How does an antibody grip a small surface where cysteines and a histidine sit among glutamines, acidic side chains and a few hydrophobic groups? Polar atoms that give up water need new partners, while nonpolar ones need a close fit. The target here is a bacterial copper-ion-binding protein, and the binder is an antibody Fv.

Target sequence: MTTITVNGMSCQHCVASVQQALEEIPGISHVTVDLDKKLVSYDGDVEIEVVAKALSNIGFEAVVE

Starting antibody: VH: QVQLVQSGAEVKETGESLNISCKVSGNVSSLGWISWVRQMPGNGLEWMGRIEIEESLTNYRPSFQGHVTISADKSTSTAYLQWRSLKASDTAMYYCARFGESEDEDAEPGELEVIWGQGTMVTVSS VL: EIVMTQSPLTLPVTPGAPASISCRSSQSLLLSNGTNLLDWYLQKPGQSPQLLIYLGSNRASGVPDRFSGSGSGTDFTLKISRVEAEDVGVYYCMQVRAIPDFGQGTRLEIK

This is the structural model for those sequences.
Amino acid sequence: MTTITVNGMSCQHCVASVQQALEEIPGISHVTVDLDKKLVSYDGDVEIEVVAKALSNIGFEAVVE
Amino acid sequence: QVQLVQSGAEVKETGESLNISCKVSGNVSSLGWISWVRQMPGNGLEWMGRIEIEESLTNYRPSFQGHVTISADKSTSTAYLQWRSLKASDTAMYYCARFGESEDEDAEPGELEVIWGQGTMVTVSS
Amino acid sequence: EIVMTQSPLTLPVTPGAPASISCRSSQSLLLSNGTNLLDWYLQKPGQSPQLLIYLGSNRASGVPDRFSGSGSGTDFTLKISRVEAEDVGVYYCMQVRAIPDFGQGTRLEIK
């Protein structure tokens, strides 16, 4: 399980968009979003750059811990 | 109470530059996303693009990319819509709208609140 | 690009009667978690738009319960159980995938 901070999430629209963008990435599954903490969790061995680009394409910024 | 206050009406000529503003006023936990929406005379709503003010993350409808610039000033909680060279077809009402979490204490967590500005009428003569 | 098509474009309604407005998308708006990425807005004459329904069927705060949203995937309906004079205006659906877009609008009129 990978957990990342995602900037730009402010409401249920954002949660849905982020969840969809990650679910569309091959190899990613079990996406969950914690809006209060600005955290996104997922399963899958996918390069973080791929995840960050998918989020950036829809206007969100991944912050890798 | 959160409000979006837009700059006043503009009368311009083709080729001129323009910057219109949308200020978020009131107490908010997050400034959220500010979208710009065009409504040409007698027509429906067109989503143009948006900005998340705190991080300056932007997102454009492709047909508006390169035609307008969306920016923000975090210190004044203000979003901007800018043209470098206006066309007569830019004559329209321009709305800003905040998409964010409701600040109402009775709201469900993450409940959507969309607050619209009053609109800015832009008239471009050729 | 997701094309949003509303019908009818003009809807004359007798006061007190029900009304139904259709919105179709060229691609599914349904997420795997069951969420539909569709909102409904009303623009009353001379006013800014206002949110009615978000994410398919959730009523926004302050919206009367005579308004309801239903449908899934590519076909969505906004229903008004009993139309009142204050409901006059243009109704828009909006898909809220990464690049949002509005339908062309449905003008509700009292006849």

All structures and effects on binding described here come from computation, not laboratory tests. Numbering is sequential along each chain. Each mutant is compared with the parent sequence, the best design up to that point.

What happens with heavy-chain S30H and light-chain A98K? The mutant ranks about the same, so the parent sequence stays. Either residue at heavy-chain 30 only grazes target S10. In CDR-L3, alanine rests against target I58, whereas lysine merely brushes target Q20 and E24 without forming a salt bridge.

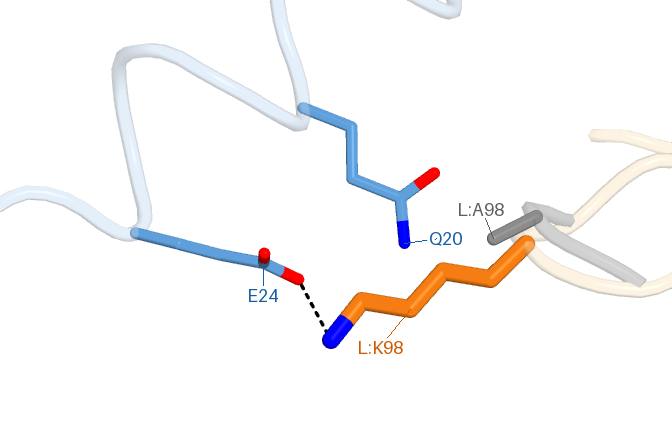
Light-chain A98K near target Q20 and E24, with the old binder laid onto the new pose, the old side chain gray, the new one orange and target residues blue. Only one of the repeated predictions is pictured each time, with dashes for its possible hydrogen bonds; only those that persist from model to model count as bonds in the text.

How does heavy-chain T58Y/G110S fare? Predicted affinity is essentially unchanged, and neither substitution is kept. Tyrosine loses threonine's faint contact with target G59. In CDR-H3, serine lies against target Q12 in place of glycine's backbone hydrogen bonds.

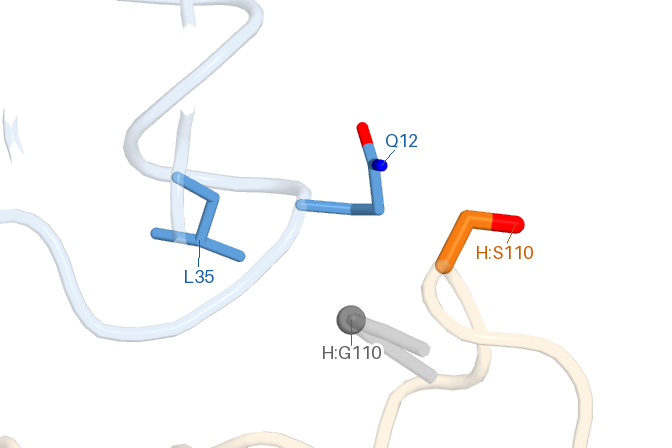
Heavy-chain G110S with target Q12 and L35.

What about heavy-chain W33K with light-chain L31N? This pair is predicted to impair binding and is dropped. The CDR-H1 tryptophan hydrogen-bonds to the backbone of target G8 and covers target G59 and F60, while the CDR-L1 leucine meets target Q20. The mutant cannot be placed reliably. Lost nonpolar packing is a plausible cause, but neither substitution can be blamed alone.

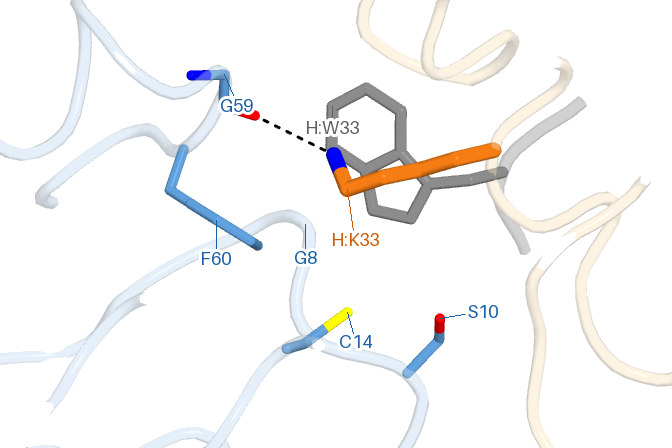
Heavy-chain W33K with target G8, G59 and F60.

Does heavy-chain E101V/E105P with light-chain R97G change anything? The calculation has no real preference, so the parent sequence stands. Valine keeps the backbone hydrogen bond to target S10, touches target C11 and removes a negative charge near target D36. Heavy-chain 105 has no stable contact either way. Glycine gives up arginine's salt bridge to target E24, so gains and losses may cancel.

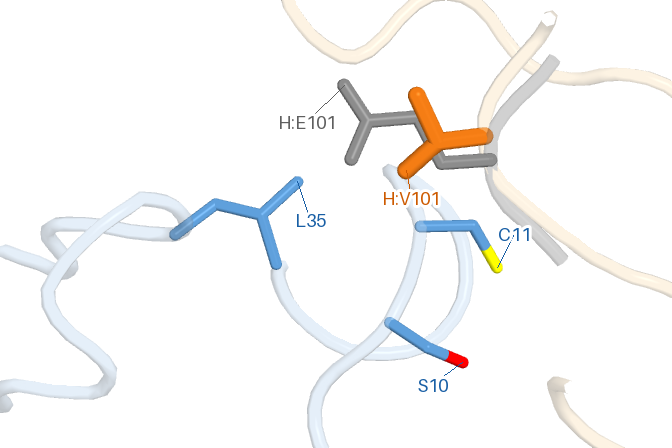
Heavy-chain E101V with target S10, C11 and L35.

What follows from light-chain L31N/S32H/Y54R? The mutant is expected to be a much weaker binder and is discarded. The original leucine contacts target Q20, the serine hydrogen-bonds to target E23, and the framework tyrosine skims target Q12. With no dependable model of the new complex, disruption of the CDR-L1 contacts is only a possible explanation.

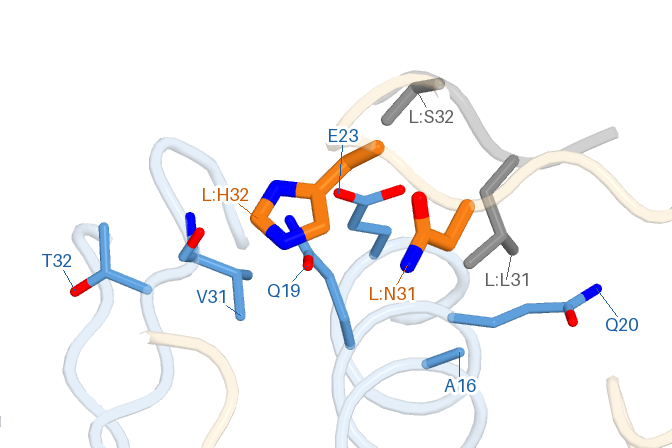
Light-chain L31N/S32H laid onto the earlier design's pose, near target A16, Q19, Q20 and E23.

And heavy-chain E101V/G110N? It ranks level with the parent sequence and is not adopted. Valine again removes the charge near target D36, but here loses the backbone bond to target S10. Asparagine retains one hydrogen bond to target Q12 and adds packing against target L35, apparently an even trade.

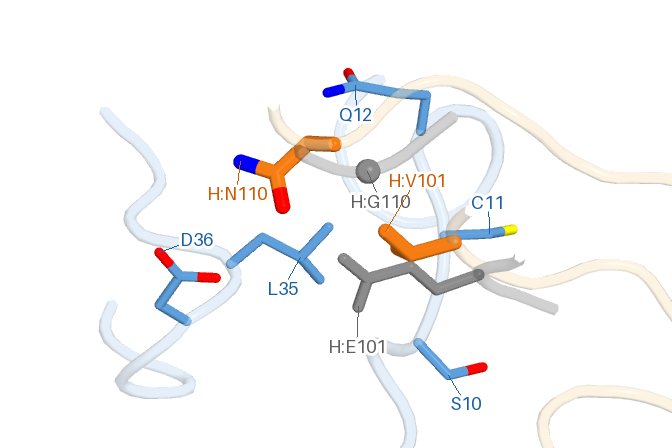
Heavy-chain E101V/G110N with target S10, C11, Q12, L35 and D36.

What does light-chain S32T/L37M/R97G do? Predicted affinity rises sharply, and this becomes the parent sequence. In CDR-L1, threonine preserves serine's hydrogen bond to target E23 and adds a backbone bond and packing there. Flexible methionine spans target A16 and Q20, where leucine reached only A16. Glycine exchanges the salt bridge with target E24 for a backbone hydrogen bond to target S17.

Elsewhere, heavy-chain R50 bonds to target S17 and the light-chain A98 backbone to target Q20, although heavy-chain G110 loses one bond to target Q12. A closer fit along this target helix may explain the gain, but this mutant cannot divide the credit.

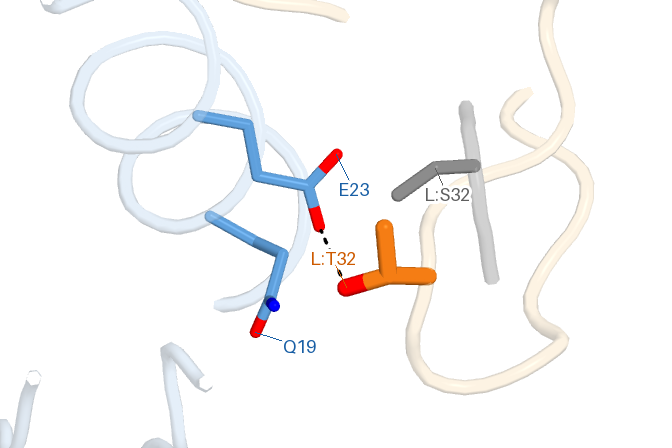
Light-chain S32T with target Q19 and E23.

How is heavy-chain N59D received? It is strongly disfavored by the calculation and set aside. Both CDR-H2 side chains lie against target I58, but the mutant loses two hydrogen bonds to target S17 and the contact of heavy-chain E101 with target C11. A charge beside a hydrophobic residue may be costly enough to shift the interface.

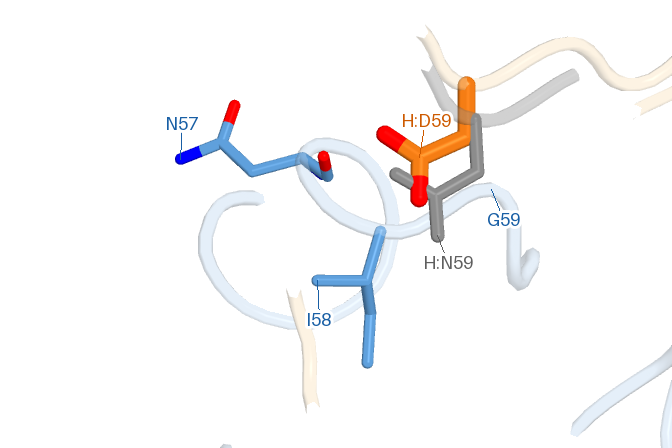
Heavy-chain N59D with target N57, I58 and G59.

What does light-chain A98K do by itself on this parent sequence? It is predicted to improve binding and is carried forward. Lysine keeps alanine's backbone bond to target Q20 and contact with target I58, lays its hydrocarbon stem along target Q20, A21 and E24, and forms a salt bridge with that glutamate. The earlier mutant containing A98K still had light-chain R97, so removing that arginine may have freed target E24 for lysine.

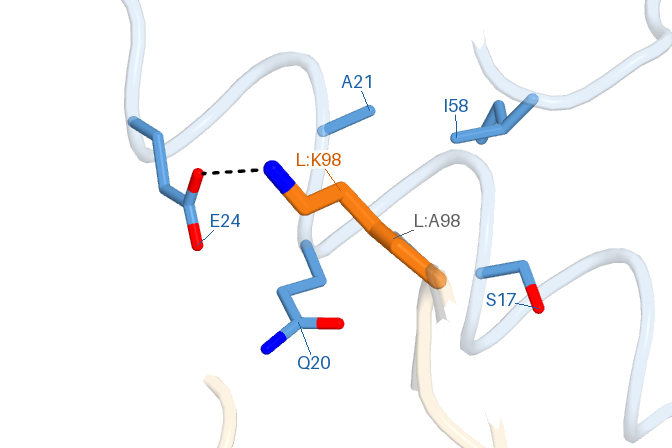
Light-chain A98K with target Q20, A21, E24 and I58.

Where does heavy-chain N59S with light-chain G97D land? It ranks far worse and is rejected. Neither new residue holds a stable contact, so asparagine's packing against target I58 and glycine's bond to target S17 both disappear. Serine may be too short, and aspartate may suit the acidic helix poorly, but their effects are not separated.

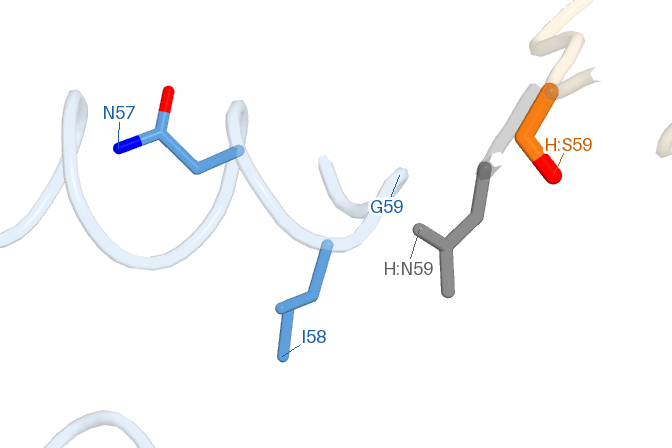
Heavy-chain N59S with target N57, I58 and G59.

What is the effect of light-chain V96L? Predicted affinity falls steeply, so valine stays. Both residues touch target H13, but with leucine, light-chain G97 loses its bond to target S17 and light-chain K98 its packing against target Q20. The extra carbon probably displaces a closely fitted CDR-L3.

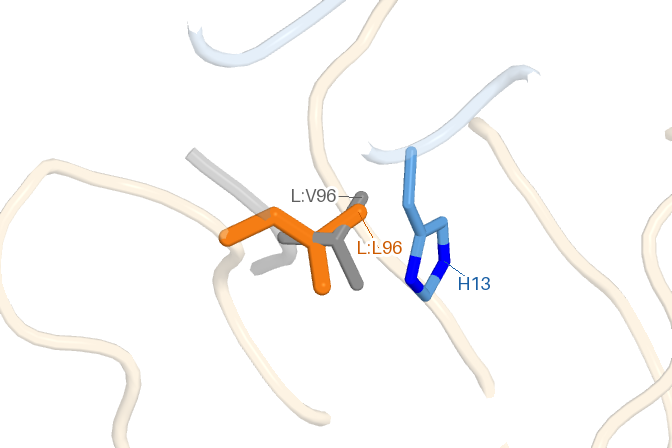
Light-chain V96L with target H13.

What if light-chain M37L restores the starting residue? A much weaker binder is expected, and methionine is retained. This single substitution shows that methionine matters to the prediction in this background. The contacts do not explain why, since both residues here reach target A16 and Q20.

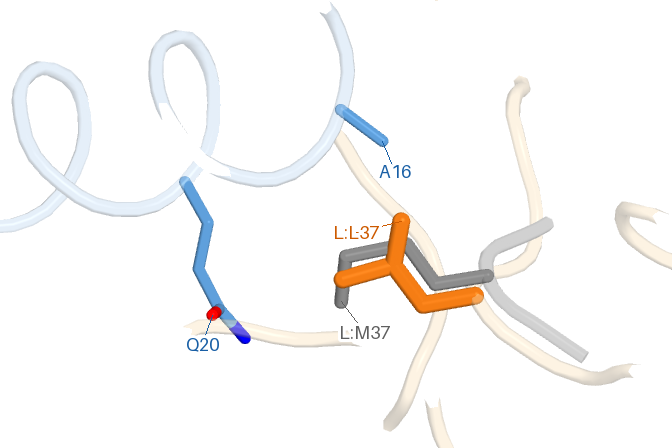
Light-chain M37L with target A16 and Q20.

How does heavy-chain T58K with light-chain P100F compare? The pair is favored by the calculation and becomes the parent sequence. Lysine, like threonine, only grazes target I58 and G59. Phenylalanine brushes target S17, where proline had no lasting contact. Such light contacts do not account for the gain, and either substitution could be responsible.

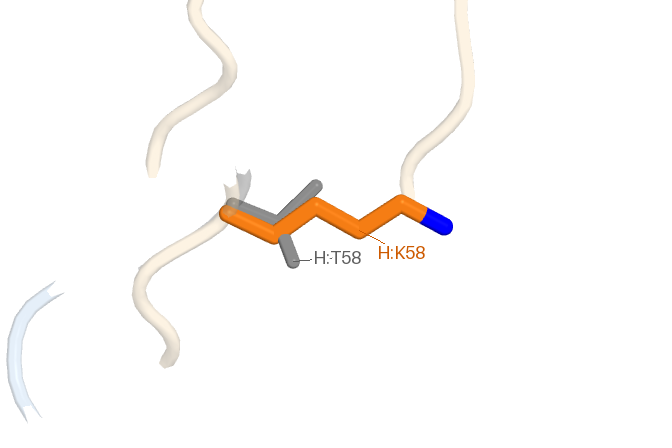
Heavy-chain T58K, with no target residue close enough to be drawn.

What comes of heavy-chain K58L with light-chain G97R? It is predicted to impair binding severely and is not kept. Leucine makes no steady contact. Arginine regains its salt bridge to target E24 but forfeits the backbone bond to target S17, and heavy-chain contacts with target I58 and C11 are lost too. The salt bridge may come at the expense of overall fit, though leucine could share the blame.

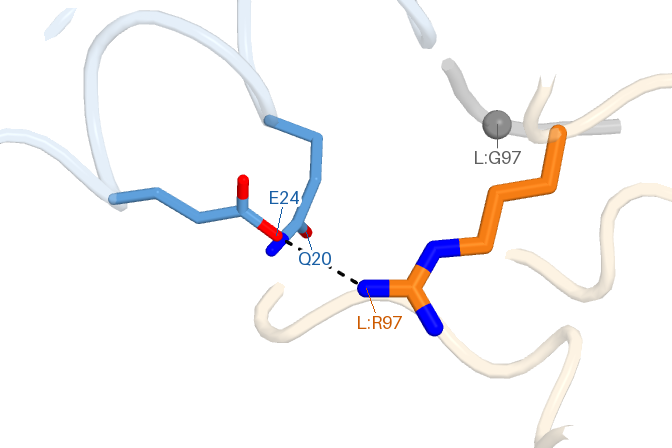
Light-chain G97R with target Q20 and E24.

And heavy-chain R50Y/F99L with light-chain T32S? This mutant ranks far worse, leaving the parent sequence in place. Tyrosine replaces arginine's glancing contacts with a hydrogen bond to the backbone of target I58, and leucine, like phenylalanine, meets target H13. Serine keeps both bonds to target E23 but lacks threonine's methyl group and packing. Contacts with target C11 and A16 also go, suggesting a looser interface without identifying one cause.

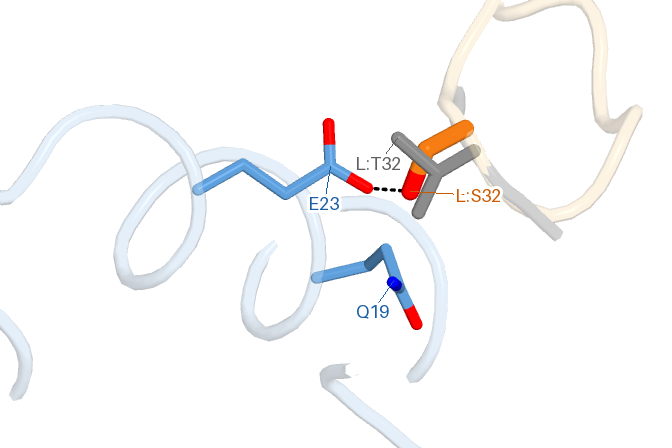
Light-chain T32S with target Q19 and E23.

Does light-chain N33T make a difference? Predicted affinity holds about steady, and asparagine stays. Both small polar side chains rest against target Q19, which seems to accept either.

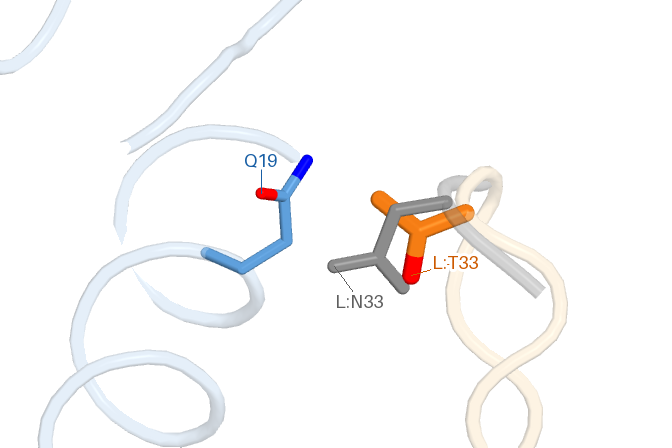
Light-chain N33T with target Q19.

The best design overall carries heavy-chain T58K and light-chain S32T/L37M/R97G/A98K/P100F. It ranks far better than the starting antibody, and its interface is modelled with confidence.

Final antibody: VH: QVQLVQSGAEVKETGESLNISCKVSGNVSSLGWISWVRQMPGNGLEWMGRIEIEESLKNYRPSFQGHVTISADKSTSTAYLQWRSLKASDTAMYYCARFGESEDEDAEPGELEVIWGQGTMVTVSS VL: EIVMTQSPLTLPVTPGAPASISCRSSQSLLLTNGTNMLDWYLQKPGQSPQLLIYLGSNRASGVPDRFSGSGSGTDFTLKISRVEAEDVGVYYCMQVGKIFDFGQGTRLEIK

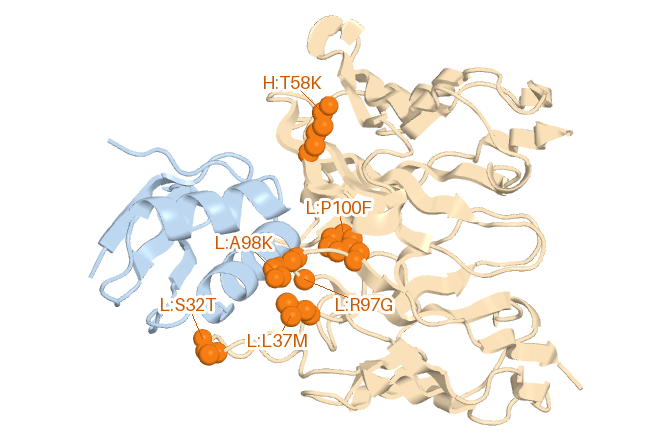
The whole final complex, with the target pale blue, the binder pale orange and side chains that differ from the start as orange spheres.

So what does this target want from a binder? The predictions favor close light-chain packing along the target helix from A16 to E24. That means threonine at light-chain 32 to bond with and touch target E23, methionine at 37 across target A16 and Q20, glycine at 97 with its backbone toward target S17, and lysine at 98 reaching target E24, with light-chain L31 alongside. Heavy-chain K58 and light-chain F100 are favored as a pair, for unclear reasons.

In the favored model, target H13 is surrounded by nonpolar heavy-chain F99 and L112 and light-chain V96, with a hydrogen bond from light-chain D39. Aromatic heavy-chain W33 and neutral heavy-chain N59 cover target I58 to F60.

The calculation disfavors an acid at heavy-chain 59 and leucine at light-chain 37 or 96, as well as the tested combinations that replace heavy-chain W33 or light-chain L31. Substitutions tried at heavy-chain 101 and 110 and light-chain 33 bring no predicted benefit.